User: The target is a JAB domain-containing protein from Acinetobacter, possibly just one domain of it.

Target sequence: MSCTEDNFIHQKLFEIRAKELPKETGGVILGYIDQKLKSIYIVDVCEAPHDSIATPTTFIRGSEGLSDYIDLCREKTAHIVRYIGDWHSHPDHVSTSPSALDEVLLTDLQNKIDDPDDPVLMAIINSNKVSFYL

Starting nanobody, numbered sequentially: QVQLQESGGGLVQAGDSLRLSCTTSGSTSEIDITGWFRQAPGEEREFGASIDSGGDIKYADSVKGRFTISRDNAKNTVYLQMNSLKAEDTAVYYCAAVLKGGYTLIDNIEYWGQGTQVTVSS

In silico complex, binder last:
Amino acid sequence: MSCTEDNFIHQKLFEIRAKELPKETGGVILGYIDQKLKSIYIVDVCEAPHDSIATPTTFIRGSEGLSDYIDLCREKTAHIVRYIGDWHSHPDHVSTSPSALDEVLLTDLQNKIDDPDDPVLMAIINSNKVSFYL
Amino acid sequence: QVQLQESGGGLVQAGDSLRLSCTTSGSTSEIDITGWFRQAPGEEREFGASIDSGGDIKYADSVKGRFTISRDNAKNTVYLQMNSLKAEDTAVYYCAAVLKGGYTLIDNIEYWGQGTQVTVSS
Repeated sequence: MSCTEDNFIHQKLFEIRAKELPKETGGVILGYIDQKLKSIYIVDVCEAPHDSIATPTTFIRGSEGLSDYIDLCREKTAHIVRYIGDWHSHPDHVSTSPSALDEVLLTDLQNKIDDPDDPVLMAIINSNKVSFYL
Repeated sequence: QVQLQESGGGLVQAGDSLRLSCTTSGSTSEIDITGWFRQAPGEEREFGASIDSGGDIKYADSVKGRFTISRDNAKNTVYLQMNSLKAEDTAVYYCAAVLKGGYTLIDNIEYWGQGTQVTVSS
């Protein structure tokens, strides 16, 4: 499964991260999956919901307004664009490798997705790199 | 590996104050965030306040100015001072903890206390 994103997505991720430093941050990833081409297309990444809680080493993603926003995006795109995963940031000097807790989260996210054959995307960003995990 | 125990709930009148305590045990050095949530009858659990290991504090808008969160590290205890209580503050109050170095969804928080009932009569 390959993942496709524009420079806009990378720029947006780095801008959101920089604004929140030294705290971690994160949010949802919107896009679509083409099973025939085995491709994931990232359309947008979101800032943290207002009820999120962050520290320099920990991020709890809230849910305020999130369902309504995702539903709106689905309706505006004839149900093509949807939730496909989560992203979060790591501090400076920490790699973009997932922690053990990040791997548990990925499993939990997979259990929540409607089609069990669809992958769930995790993106991890630090000061100069974005990495994607399935 | 982390256990939480709330105390200090009770029946009070509108305008009164009440102080809740959350004592943690187990792997307490691994805790990064301790927070208070509440659940009124027939409603979903909602965030109230949190304090992290560095002392940074967050409040929900509904309690800001009336509630104060604080911590005593020597006793492994986090407090919620609730002033100017209103009938709508009636709820079961839960203490929760999140460990260092993770990303979690707010609905997936793993470590909870049993809850303590706060009832505010008018």

Model: Every structure and outcome here is a computed prediction, and no affinity is measured.

User: In the first trial, does G102R in the binder's CDR3 strengthen its predicted hold on the target?

Model: Yes, predicted binding strengthens. The glycine makes backbone hydrogen bonds with target T57 and F59. Arginine keeps the F59 bond and adds packing against target L101, probably covering helix surface that glycine cannot reach. G102R is carried forward as the running best.

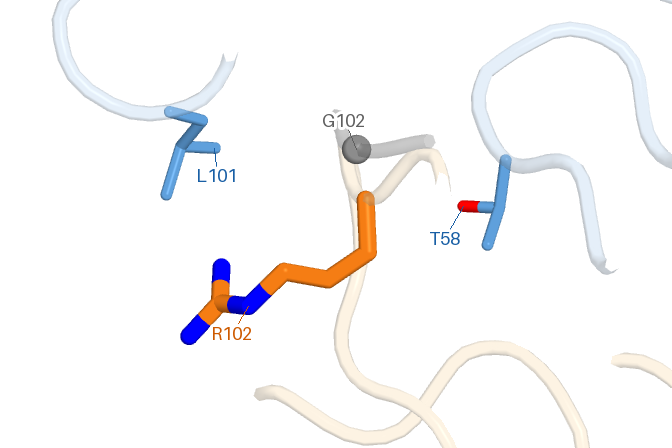
G102R near target T58 and L101, with the old side chain gray, the new one orange and target residues blue. The close-ups each come from a single predicted structure, whose polar contacts are dashed; a bond that most other predictions lack is treated as absent in the text.

User: Is the binder predicted to bind better with I106N, also in CDR3?

Model: No, far worse. Isoleucine packs against target I60 and G62 while its backbone bonds to R61. Asparagine only grazes target R61 and S63, and the whole binder shifts. A polar amide seems a poor partner for this hydrophobic patch, and I106 stays.

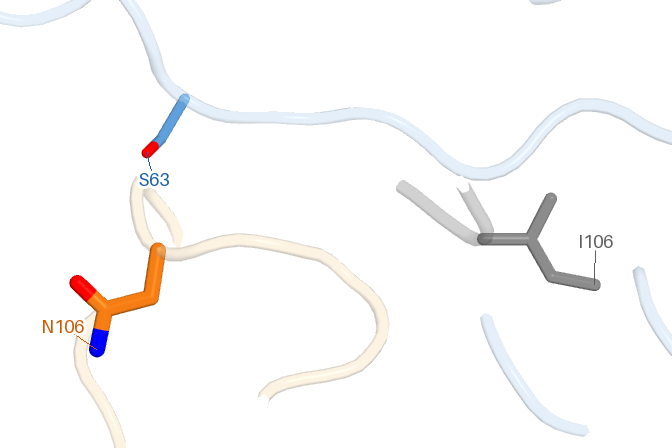
I106N near target S63, with the old binder overlaid on the new pose.

User: True or false: the neighbouring swap L105I would cost the binder some predicted binding.

Model: False; predicted binding is about the same. Leucine touches target R61, L109 and K112, whereas isoleucine touches R61 and the target's own L105. Binder D107 gains a salt bridge with target K112, but binder I106 loses its packing on I60. The changes may simply cancel, and the running best stands.

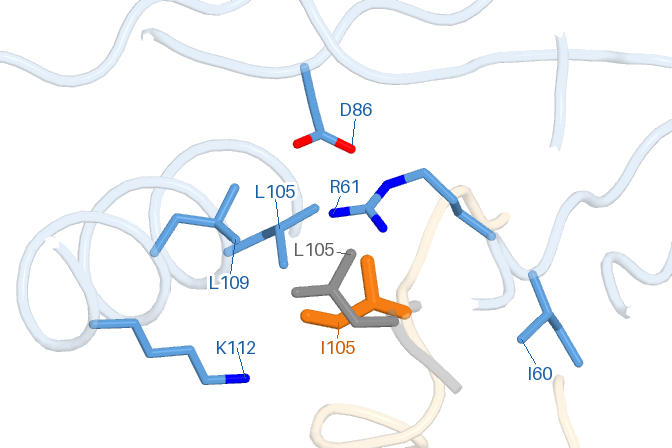
L105I among target I60, R61, D86, L105, L109 and K112.

User: How would you characterise the impact of T104F, in CDR3, on the modelled bound state?

Model: It is greatly destabilised. The threonine's backbone pairs with target F59 and R61, like an extra strand along a sheet. With phenylalanine, no reliable pose emerges. The ring is probably too bulky for such close pairing, so the swap is dropped.

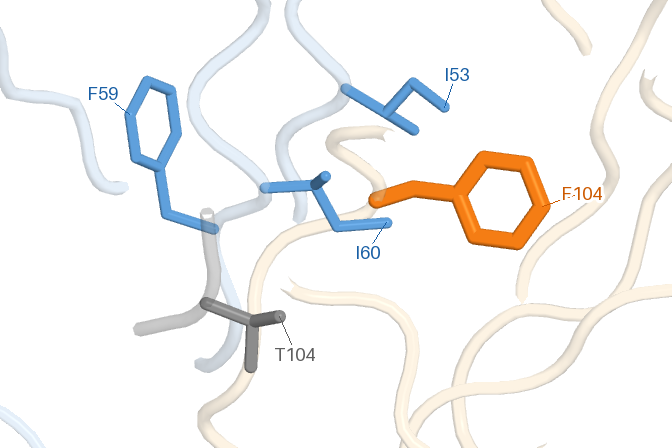
T104F overlaid on the earlier pose, near target I53, F59 and I60.

User: Does the Y103F variant, one residue earlier, retain less predicted affinity than the running best?

Model: No, it retains about the same. Tyrosine lies against target F59, R61, D86, H88 and L105, hydrogen bonding to D86 and the W87 backbone. Phenylalanine lacks the hydroxyl and settles against target E24, F59, H88 and S89, while binder R102 gains a salt bridge with target D108. The hydroxyl looks dispensable, but the running best is unchanged.

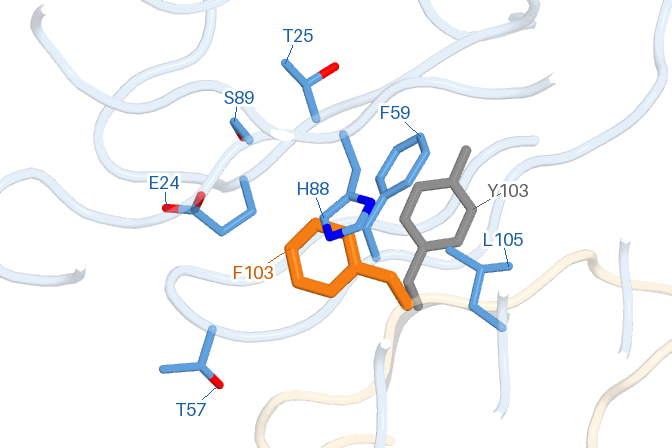
Y103F among target E24, T25, T57, F59, H88, S89 and L105.

User: Could L105P cost the binder some of its predicted grip?

Model: No, the modelled grip tightens. Proline keeps leucine's contact with target R61 and gives up L109 and K112. Elsewhere, binder R102 forms a salt bridge with target D108, binder V98 meets target T58, and binder Y103 meets target G26. Proline restricts the backbone, so it may hold CDR3 in a suitable shape, which isoleucine would do less well. L105P joins G102R in the running best.

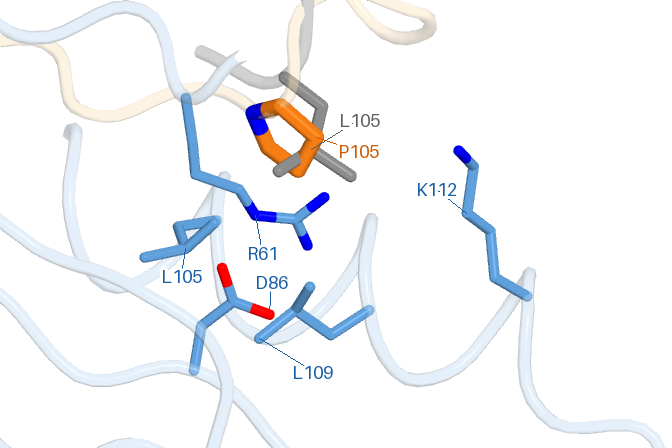
L105P near target R61, D86, L105, L109 and K112.

User: Does I109A, late in CDR3, strengthen predicted binding?

Model: No, predicted binding gets much weaker. The isoleucine rests on target I60, as do binder I33, V98 and I106. With alanine, the complex has no dependable pose. Shortening the side chain likely opens a hole in that hydrophobic cluster, and I109 is kept.

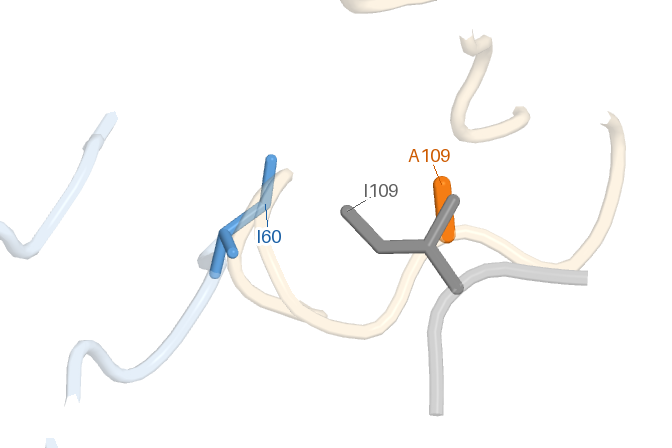
I109A overlaid on the earlier pose, beside target I60.

User: Is the binder expected to bind better with I106P?

Model: No, worse. Proline still touches target G62 but loses isoleucine's packing on I60. Having no backbone NH to donate, it also gives up the hydrogen bond with target R61. Those losses plausibly explain the drop, and the running best stands.

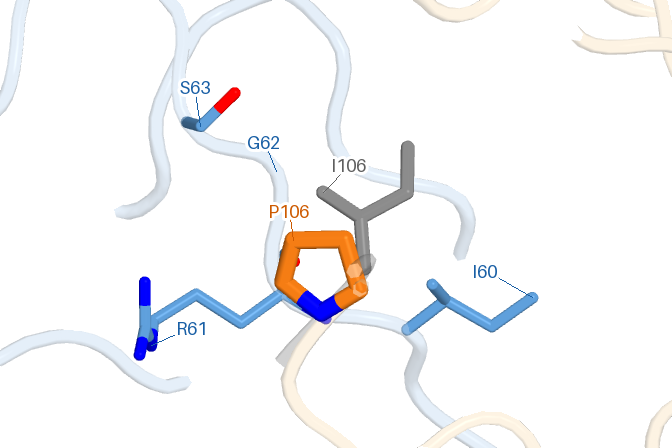
I106P beside target I60, R61, G62 and S63.

User: True or false: I106Y would cost the binder some predicted binding.

Model: True, predicted binding is lost. Tyrosine preserves isoleucine's contacts with target I60, R61 and G62, and adds a hydrogen bond to the D51 backbone. However, binder R102 loses its salt bridge with target D108, and binder Y103 leaves target G26 and G27. The larger ring may nudge the loop out of place. Isoleucine stays, apparently offering the most suitable size as well as hydrophobicity and a free backbone NH.

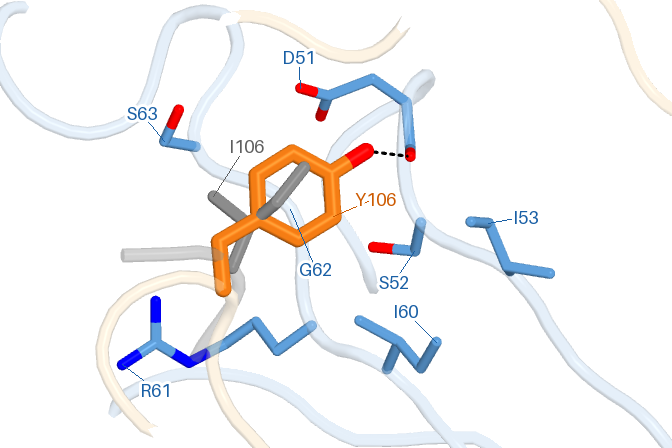
I106Y among target D51, S52, I53, I60, R61, G62 and S63.

User: What does N108K, in CDR3, do to the modelled bound state?

Model: It destabilises it. Asparagine hydrogen bonds to target K112, whereas lysine puts a positive charge beside that positive side chain. Repulsion is the likely cause, and the salt bridge from binder R102 to target D108 also disappears. N108 stays.

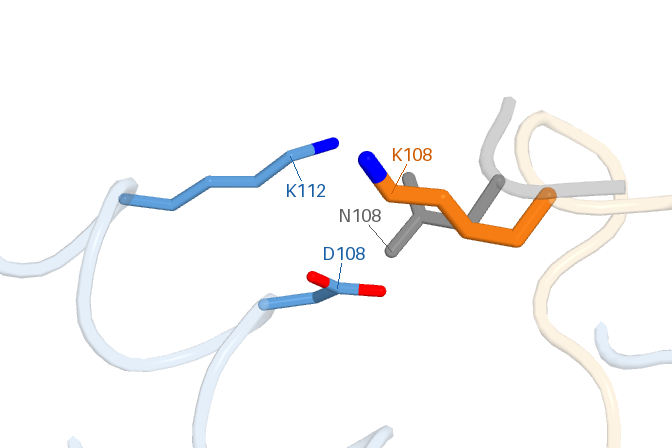
N108K near target D108 and K112.

User: Does the E110L variant, further along CDR3, retain less predicted affinity than the running best?

Model: Yes, it retains less. Neither glutamate nor leucine makes lasting contact with the target, so direct contacts do not explain this. Binder R102 loses target D108 and binder I106 loses target I60, which suggests an indirect effect on the loop. The swap is dropped.

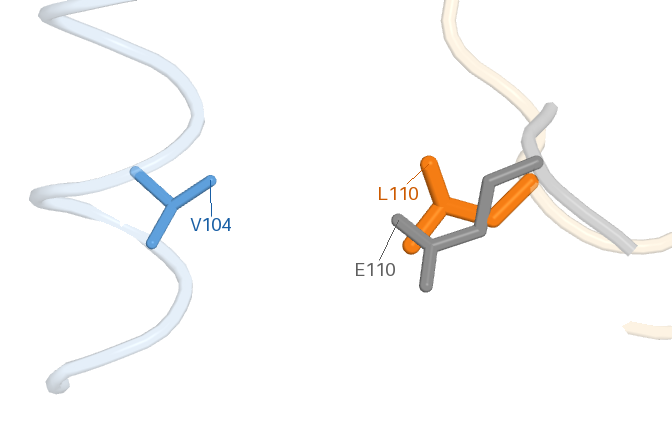
E110L, shown with target V104.

User: Could D32S/D56T, in CDR1 and CDR2 respectively, cost the binder some predicted grip?

Model: Yes, the modelled grip loosens greatly, and no trustworthy pose remains. In the running best, D32 hydrogen bonds to target T55, T57 and T58, while D56 only brushes target K23. Losing a carboxylate that accepts bonds from these threonines is the likelier problem, but the paired swaps leave that unproven. Neither is kept.

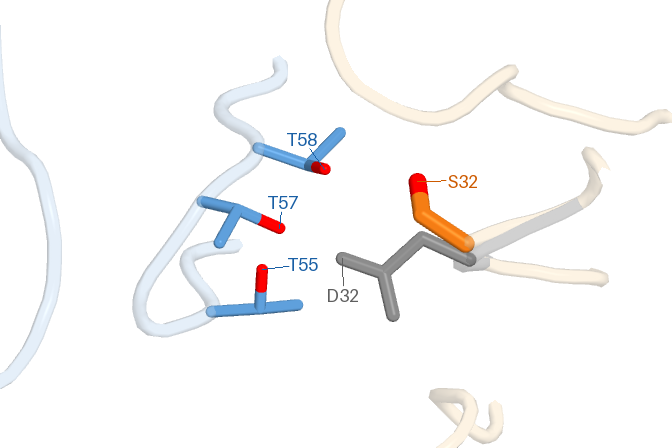
D32S overlaid on the earlier pose, near target T55, T57 and T58.

User: Does G101F, in CDR3, strengthen the predicted hold?

Model: No, it becomes far weaker. Glycine sits close enough for its backbone to bond with target T57 and T58. The phenylalanine variant has no convincing pose. There is probably no room for a ring, or the loop needs a backbone shape that favors glycine. G101 stays.

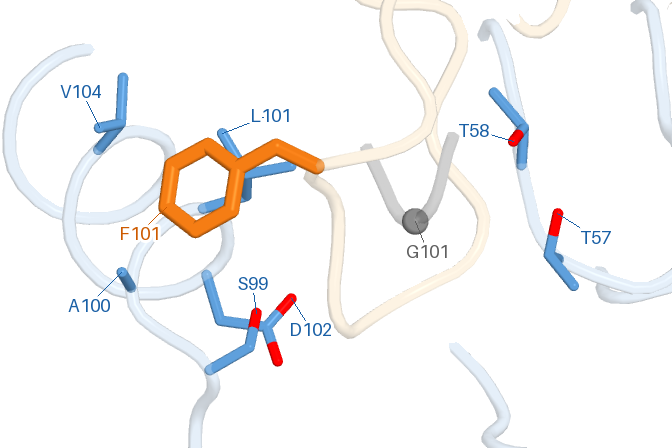
G101F overlaid on the earlier pose, near target T57, T58, S99, A100, L101, D102 and V104.

User: Is predicted binding better with K58N, in CDR2?

Model: No, about the same. Lysine hydrogen bonds to the backbone of target H50 and S52, while the shorter asparagine just skims target I53. Binder L99 gains packing on target L101, and binder I33 and S50 lose theirs on I53. The lysine's bonds seem to contribute little overall, and the running best is unchanged.

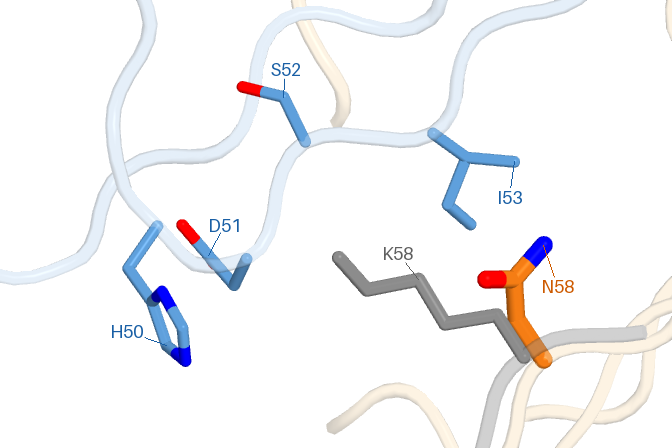
K58N near target H50, D51, S52 and I53.

User: True or false: Y103R/T104V, both in CDR3, would cost the binder some predicted binding.

Model: False; it gains predicted binding. Arginine gives up tyrosine's contacts with target G26, G27, F59, R61, D86 and L105 but still lies against H88. It forms salt bridges with target E24 and D102, and hydrogen bonds to H90 and the T57 backbone. Valine, shaped much like threonine, keeps the backbone pairing with target F59 and R61 and the packing on I60. A positive charge plausibly suits the acidic pocket, and valine the hydrophobic I60, but their contributions cannot be separated. Both enter the running best.

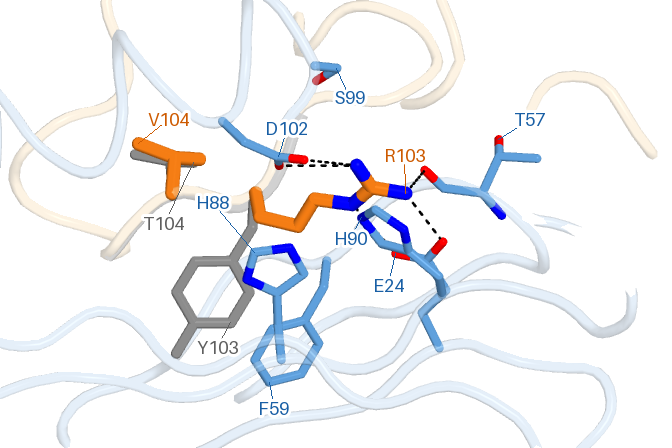
Y103R/T104V with target E24, T57, F59, H88, H90, S99 and D102.

User: How would you characterise the impact of D32E/R102T, in CDR1 and CDR3, on the modelled bound state?

Model: It is greatly destabilised. The longer glutamate keeps aspartate's hold on target T55 but loses T57 and T58. Threonine keeps the backbone bond to target F59, but loses arginine's packing on target L101 and V104 and its salt bridge with D108. Either swap could be responsible, and neither is kept.

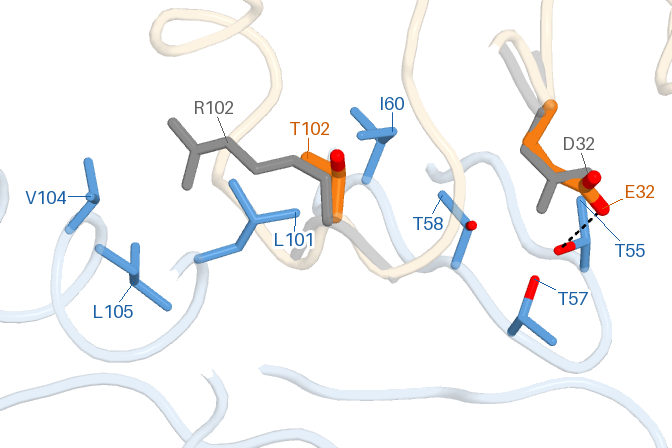
D32E/R102T with target T55, T57, T58, I60, L101, V104 and L105.

User: Which design comes out best overall?

Model: The one carrying G102R/Y103R/T104V/L105P. It has a confidently modelled interface and is predicted to bind far better than the starting nanobody.

Final sequence: QVQLQESGGGLVQAGDSLRLSCTTSGSTSEIDITGWFRQAPGEEREFGASIDSGGDIKYADSVKGRFTISRDNAKNTVYLQMNSLKAEDTAVYYCAAVLKGRRVPIDNIEYWGQGTQVTVSS

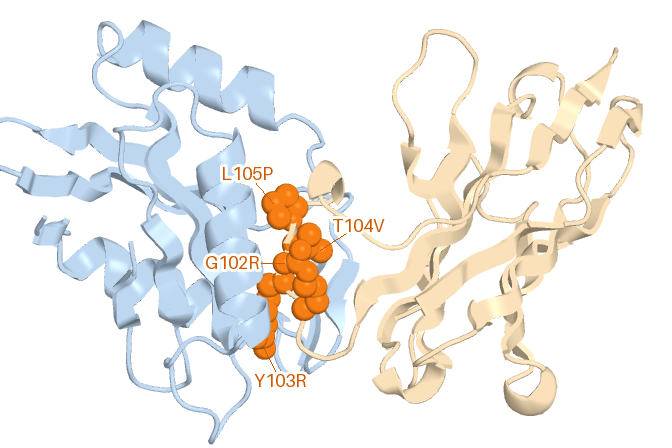
The whole final complex, with the target pale blue, the binder pale orange and side chains that differ from the start as orange spheres.

User: What does this target want from a binder?

Model: The predictions favor a CDR3 that runs along target T57 to R61, with backbone bonds from binder positions 101, 102, 104 and 106. Glycine suits 101, and a small branched side chain suits 104. Proline is favored at 105, perhaps for its stiffness. Target I60 wants hydrophobic cover, especially from binder I106 and I109.

Around that core, the favored design has R102 reaching target L101 and D108, and R103 reaching target E24 and D102, though R103 is only tested together with V104. Binder N108 suits target K112, and D32 appears to suit the threonines at target 55, 57 and 58. Binder K58 looks more replaceable.

The predictions argue against bulky rings at binder 101, 104 or 106, asparagine or proline at 106, a shortened side chain at 109, and a positive charge at 108. They also favor keeping binder E110, even though it makes no steady contact with the target.